A patch of strands with many charged side chains and a short loop bearing an arginine poses an awkward chemical problem: a binder has to accommodate acids and bases side by side while making up for the water it displaces from them. Here that patch belongs to the B5 domain of the phenylalanine--tRNA ligase beta subunit from Pyrococcus horikoshii, and the binder is an antibody Fv. All structures are predicted, and every verdict on binding is calculated from them rather than measured.

Target: LTPKEFEVELDYIRKLSGLELNDGEIKELLEKMMYEVEISRGRAKLKYPAFRDDIMHARDILEDVLIAYGYNNIEP

Starting Fv: VH: QVELVQSGAEVKKPGESLKISCKGSGYDFNNHWLGWVRQAPGKGLEWMGEIIPSYGFTEYSPSFQGQVTISADKSISTAYLQWSSLKASDTAMYYCARFNFDRDAFDYWGQGTLVTVSS VL: DIALTQPASVSGSPGQSITISCTGTSSDVGAELKFSWYQQHPGKAPKLMIYEDSKRPSGVSNRFSGSKSGNTASLTISGLQAEDEADYYCSSSADYSPEIVFGGGTKLTVL

Modelled complex:
Amino acid sequence: LTPKEFEVELDYIRKLSGLELNDGEIKELLEKMMYEVEISRGRAKLKYPAFRDDIMHARDILEDVLIAYGYNNIEP
Amino acid sequence: QVELVQSGAEVKKPGESLKISCKGSGYDFNNHWLGWVRQAPGKGLEWMGEIIPSYGFTEYSPSFQGQVTISADKSISTAYLQWSSLKASDTAMYYCARFNFDRDAFDYWGQGTLVTVSS
Amino acid sequence: DIALTQPASVSGSPGQSITISCTGTSSDVGAELKFSWYQQHPGKAPKLMIYEDSKRPSGVSNRFSGSKSGNTASLTISGLQAEDEADYYCSSSADYSPEIVFGGGTKLTVL
């Protein structure tokens, strides 16, 4: 099966999350969630395994950003 | 076969409103950015802005921000360019074009819509 | 901001090679520009001829080639034919800006 692709605007991710993340930080968070990430013109093209049938909207990408972000900010 | 079909030519007076359309077929219209490009008579190409129909997000050239509205109806694979009040300087050919992310370029273009605004 | 400069016109004879230049400047220091080229015949929509500096879409003749040196792109047309007479536009964007810029266009005349 071919990998699935999804394009998302990085400013949209920042606006919905309320986080002041730069493009590189968003890319790193998504890479931790197993996305292959290419950026052009403030847009990211994401490649991910075909078994991910829960990726249908930009909000699903946001959820993965937030999951990775929360993991990085675990408090004692 | 990718195809972008635009609405017909328009002759308008200053101060009138206008909405022109671009219907896409033969590809995943909703998940590709679609741009609008202006060409004034005898002049070059100018990028006006783009829309991604799946979630309705738009980006505008600073030169056109607040001057036009770009929108889409994803249920009928159609994008729109709209003016609330036309000026004579809006006289131009208007193209829609599909942006190809992997090529970083507009790979398919509509036939153009000529808009003439004269008193 | 990106600005693209092209010559206003260029001419050549059938069978010759010609080159159209496009020089870009960017306010973002160190930005690498990537160029595309479009052909436009009178009354027709533009057609993508070259993308990513030197790549041709399927269906574009190999008589068209693109190259880049620094921030100057070149479109070379070999074996010039009458149907090559058209306007040619370079275009560019940067990785982190939504803006697309076109050059002013070059009118190619085949004599």

Numbering runs sequentially along each chain. Each variant is made from, and compared with, the parent, meaning the best design so far.

Light-chain D95H changes a CDR-L3 residue whose backbone hydrogen-bonds to the backbone of target loop residues R41 and G42. The variant scores level with the parent and is not kept. Histidine retains the R41 bond and trades G42 for packing and a hydrogen bond at target I39, while heavy-chain Y55 leaves target A58. Gains and losses may cancel.

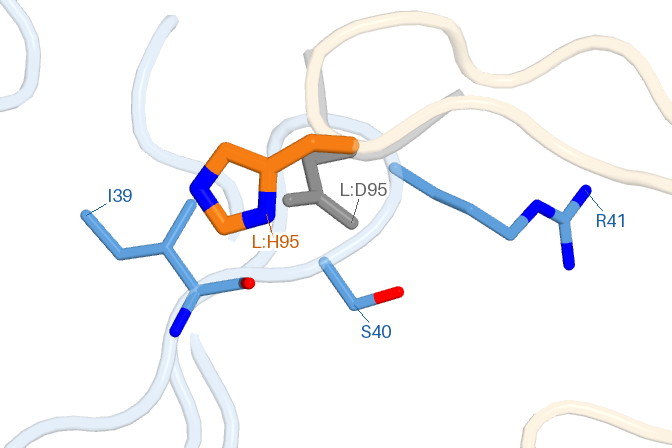
Light-chain D95H beside target I39, S40 and R41, with the old side chain gray, the new one orange and the target blue. Dashes in these pictures mark polar contacts in a single prediction; the text goes by what most predictions agree on, which may be fewer bonds.

Light-chain S97D and P98R replace a serine that grazes target R41 and a proline whose backbone hydrogen-bonds to it. Predicted binding is essentially unchanged, and the parent stays. The new arginine forms salt bridges with target E9 and D11 and packs against the loop, but also approaches target R14. That repulsion, and lost contacts at heavy-chain D104 and light-chain S93, may offset the gains.

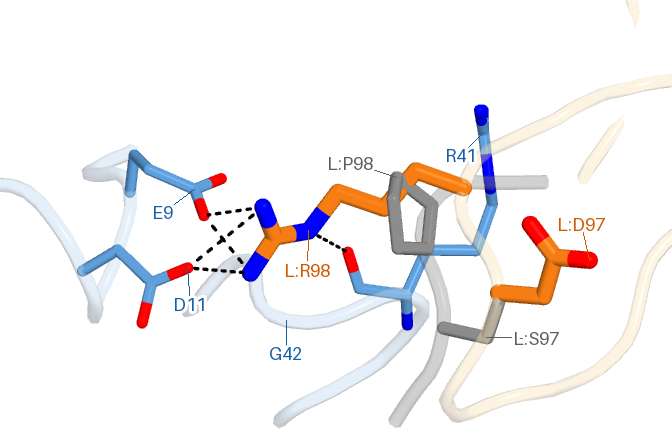
Light-chain S97D and P98R with target E9, D11, R41 and G42.

Heavy-chain F101T removes a CDR-H3 ring nestled among target E7, E38, I39, S40, R43 and K45. The calculation strongly disfavors it, and it is dropped. No reliable binding arrangement emerges. A small, polar threonine probably cannot fill the space that the ring occupies across these strands.

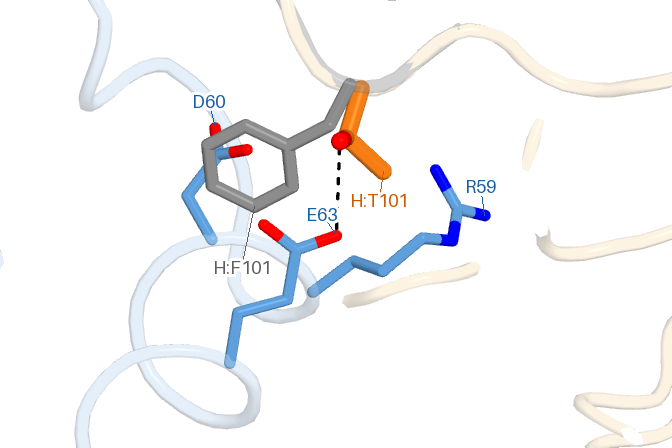
Heavy-chain F101T, with the parent overlaid on the variant's pose and target R59, D60 and E63 drawn.

Heavy-chain E50W and F99E alter a glutamate that forms salt bridges with target R41 and R43 and a ring that lies against R41. This variant scores far below the parent and is discarded. The model cannot place the Fv with confidence. Lost charge pairing, crowding by tryptophan and lost aromatic packing are all plausible causes that this pair cannot separate.

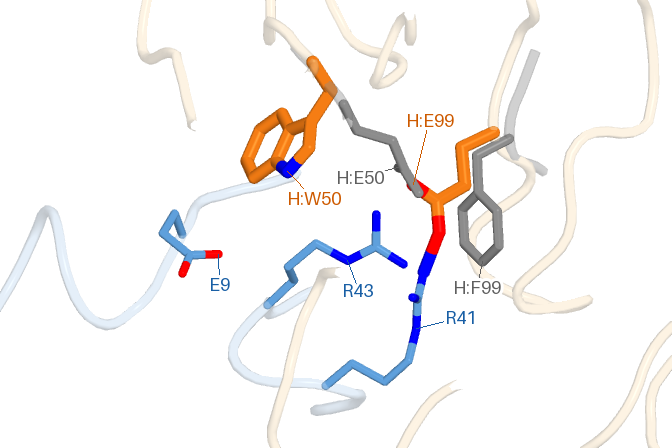
Heavy-chain E50W and F99E with target E9, R41 and R43.

Light-chain Y96N and I100L change a tyrosine in marginal contact with target D23 and an isoleucine resting against target R41. The modelled interface improves, making this the new parent. Asparagine and leucine make much the same contacts as their predecessors, so the gain has no evident structural explanation and cannot be assigned to either.

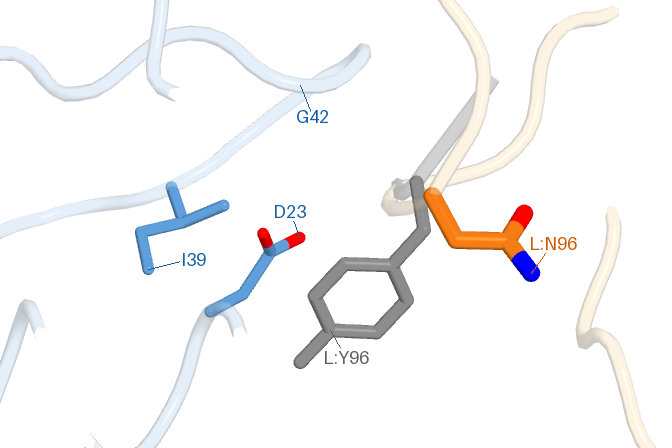
Light-chain Y96N with target D23, I39 and G42.

Heavy-chain D104N neutralizes a CDR-H3 side chain that hydrogen-bonds to target S40. It scores slightly above the parent and is carried forward. The hydrogen bond persists, and an amide may supply it at a lower cost in shed water than a carboxylate does.

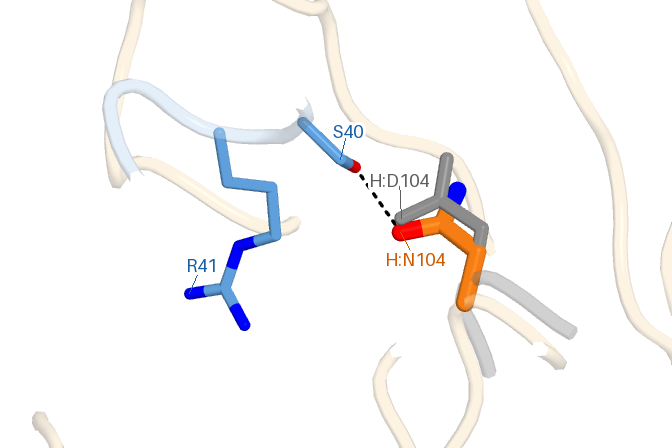
Heavy-chain D104N with target S40 and R41.

Heavy-chain H32K comes with light-chain A94T. The histidine, in CDR-H1, has no consistent partner on the target, while the alanine shares a backbone hydrogen bond with target R41. Together the mutations are predicted to boost binding slightly, and both are kept. Lysine forms a salt bridge with target E7, and threonine preserves the backbone bond. The new charge pair is a plausible reason, though neither mutation is tested alone.

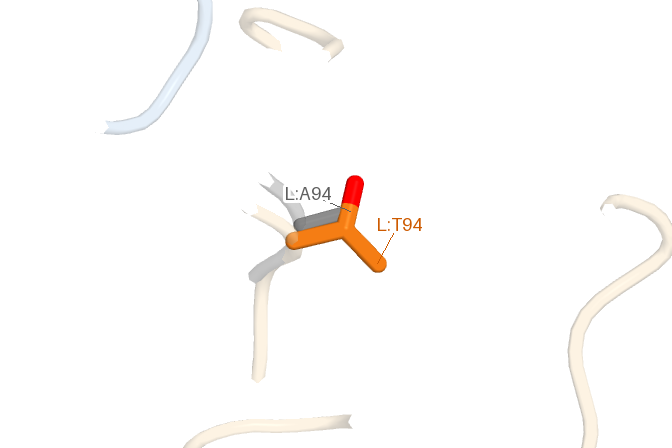
Light-chain A94T, with no target residue near enough to draw.

Light-chain D95S and E99W replace the aspartate bonded through its backbone to target R41 and G42, and a glutamate at the fringe of R41. By the model, the variant is less likely to bind, so the parent stands. Serine keeps the backbone bonds and tryptophan stays peripheral, but heavy-chain W33 loses its packing with target E9 and heavy-chain N104 its bond to target S40. Removing acids near a basic loop, or adding bulk, may shift the Fv.

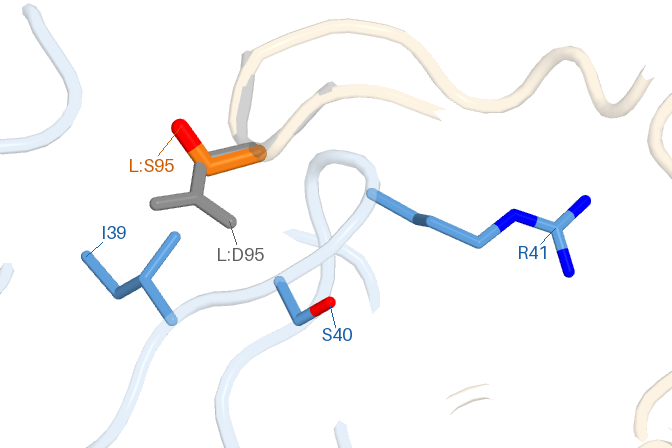
Light-chain D95S with target I39, S40 and R41.

Heavy-chain D102Q and light-chain S93Q change an aspartate that pairs with target K45 close to target E38, and a serine tucked against target R41. The pair is heavily disfavored by the calculation and set aside. The predicted complex is too uncertain to read for contacts. Losing the salt bridge may outweigh any relief of repulsion from E38, or glutamine may crowd R41.

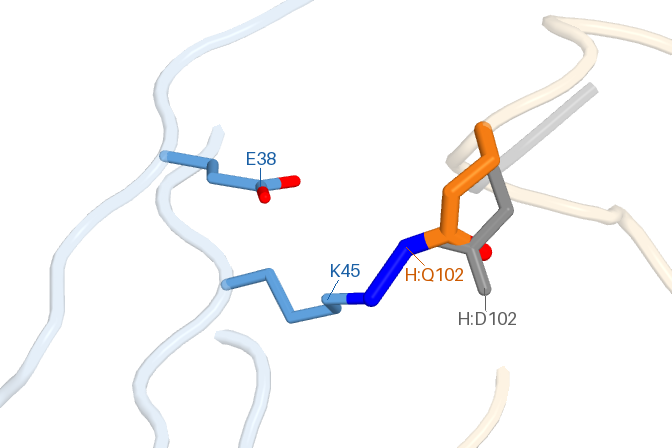
Heavy-chain D102Q with target E38 and K45.

Light-chain L100E puts an acid in place of the leucine that packs against target R41. The modelled interface deteriorates sharply, and leucine stays. Glutamate does form a salt bridge with R41, but the backbone bonds from light-chain T94 to target R41 and light-chain D95 to target G42 disappear, as does the heavy-chain N104 bond to target S40. This position seems to need nonpolar packing that keeps the loop seated more than it needs a countercharge.

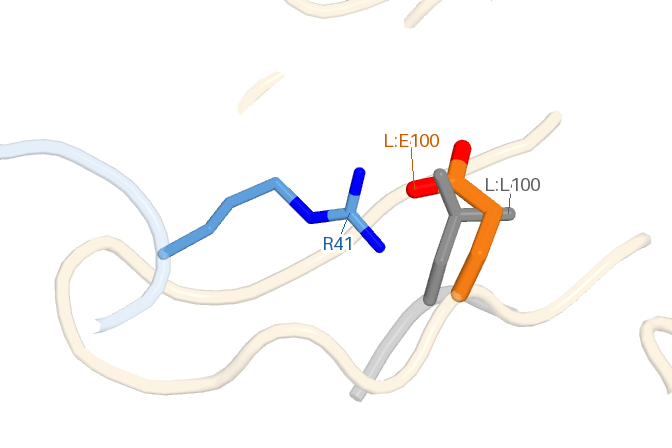
Light-chain L100E with target R41.

Light-chain S97D, now alone, alters a serine that only skims target R41 and G42. The calculation shows no real preference, and the parent is retained. Aspartate remains just as peripheral, which probably explains the tolerance, and added packing between heavy-chain Y55 and target F6 brings no apparent benefit.

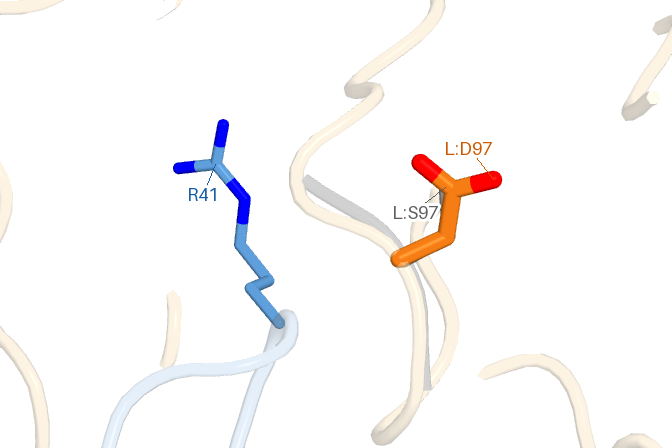
Light-chain S97D with target R41.

Heavy-chain W33Q replaces the CDR-H1 indole lying against target E9 and R43. The mutation is predicted to diminish binding greatly and is rejected. Glutamine still touches R43 but not E9, and light-chain T94 loses its backbone bond to target R41. New packing by heavy-chain N31, E50 and I52 does not compensate, suggesting that the broad, rigid ring is hard to replace.

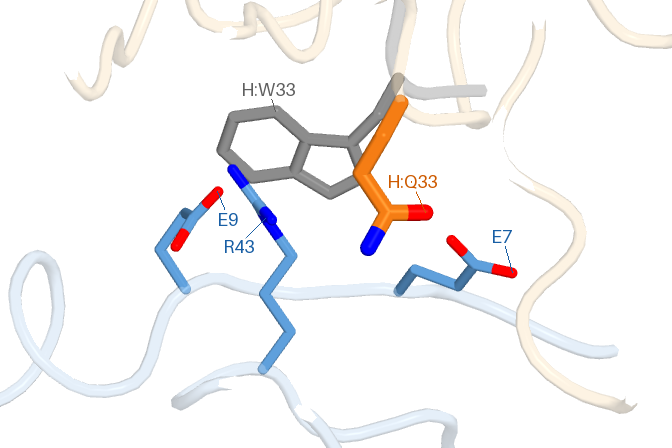
Heavy-chain W33Q with target E7, E9 and R43.

Heavy-chain Y55M exchanges a CDR-H2 tyrosine that contacts target V8, Y12 and A58 and hydrogen-bonds to the backbone of target E9. The variant scores about the same as the parent, which keeps its place. Methionine settles against target F6 and A58. Meanwhile heavy-chain K32 switches from target E7 to E5, and heavy-chain W33 and I52 engage E7 as F101 leaves it. This edge of the site appears to allow alternative hydrophobic fits.

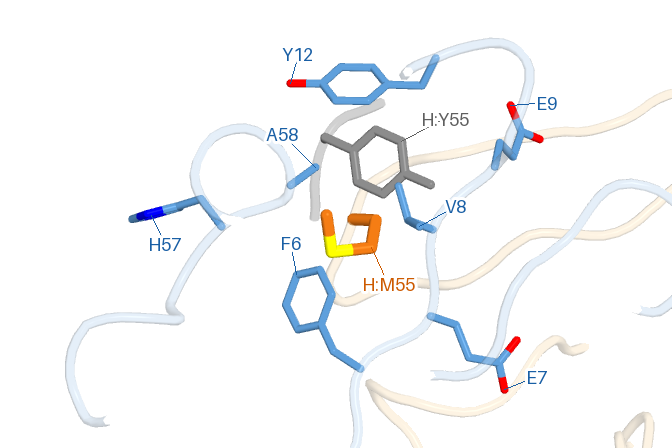
Heavy-chain Y55M with target F6, V8, E9, Y12 and A58 among the residues drawn.

Heavy-chain F57G deletes a CDR-H2 side chain that rests on target E9 and Y12. The calculation favors the mutation, and it joins the parent. Glycine hardly reaches E9, but heavy-chain Y55 gains a hydrogen bond to that residue, and heavy-chain K32 adds a salt bridge with target E5. Extra room or backbone freedom may let the neighbors fit better.

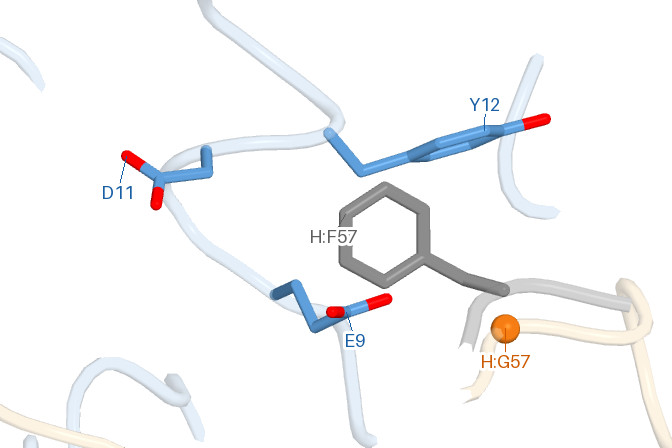
Heavy-chain F57G with target E9, D11 and Y12.

Heavy-chain N31F and light-chain S93Q replace an asparagine in faint contact with target F6 and E7, and the serine beside target R41. The variant is far less likely to bind, by the model, and is not adopted. Phenylalanine meets F6 and glutamine packs against R41, but heavy-chain K32 loses target E7, and the backbone bonds from light-chain T94 to R41 and D95 to G42 of the target break. Both variants containing S93Q fare badly, which suggests crowding at the loop without isolating it.

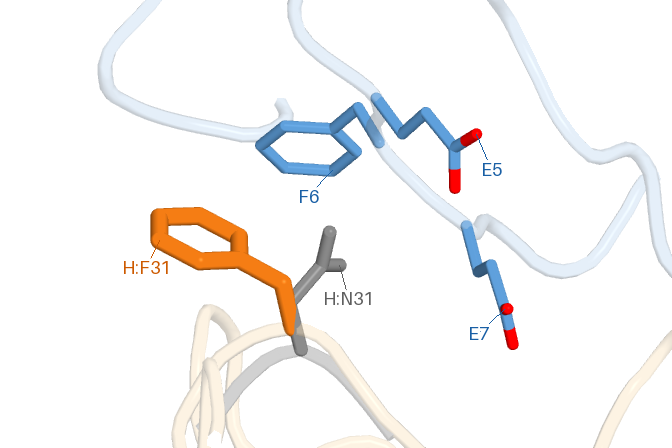
Heavy-chain N31F with target E5, F6 and E7.

The best design overall carries heavy-chain H32K, F57G and D104N with light-chain A94T, Y96N and I100L. It scores far above the starting Fv, and its interface is predicted with confidence.

Final Fv: VH: QVELVQSGAEVKKPGESLKISCKGSGYDFNNKWLGWVRQAPGKGLEWMGEIIPSYGGTEYSPSFQGQVTISADKSISTAYLQWSSLKASDTAMYYCARFNFDRNAFDYWGQGTLVTVSS VL: DIALTQPASVSGSPGQSITISCTGTSSDVGAELKFSWYQQHPGKAPKLMIYEDSKRPSGVSNRFSGSKSGNTASLTISGLQAEDEADYYCSSSTDNSPELVFGGGTKLTVL

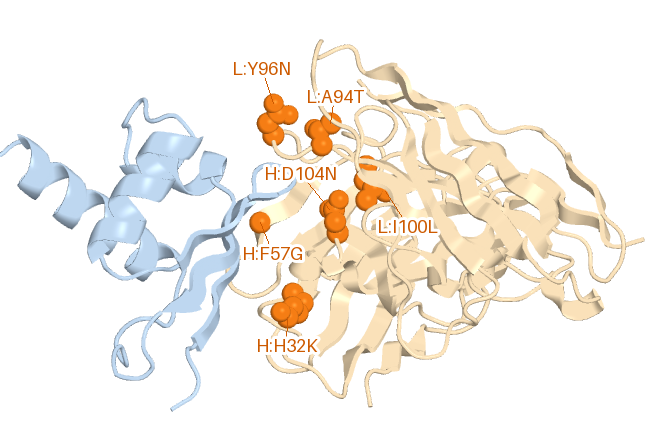
The whole final complex, with the target pale blue, the Fv pale orange and side chains that differ from the start as orange spheres.

The predictions favor a binder that encloses target R41 with a mixture of charge, packing and backbone bonds. Acidic heavy-chain E50 pairs with target R41 and R43, and heavy-chain E59 also pairs with R43. Aromatic heavy-chain F99, aliphatic light-chain L100 and small light-chain S93 surround R41, while the light-chain backbone at 94, 95 and 98 holds the target loop. Across the strands, the model prefers large aromatics at heavy-chain 33 and 101 and, slightly, a neutral amide at heavy-chain 104 for target S40. The favored design also sets heavy-chain K32 against target E5 and E7 and heavy-chain D102 against target K45, although neither contribution is isolated. In CDR-H2, tyrosine or methionine serves at heavy-chain 55, and glycine is preferred to phenylalanine at 57.

The calculations argue against swapping the central aromatics for smaller polar residues, placing an acid at light-chain 100 and, less certainly, enlarging light-chain 93. An added salt bridge or hydrophobic contact brings no predicted benefit in the variants where the hydrogen bonds to target S40, R41 or G42 give way.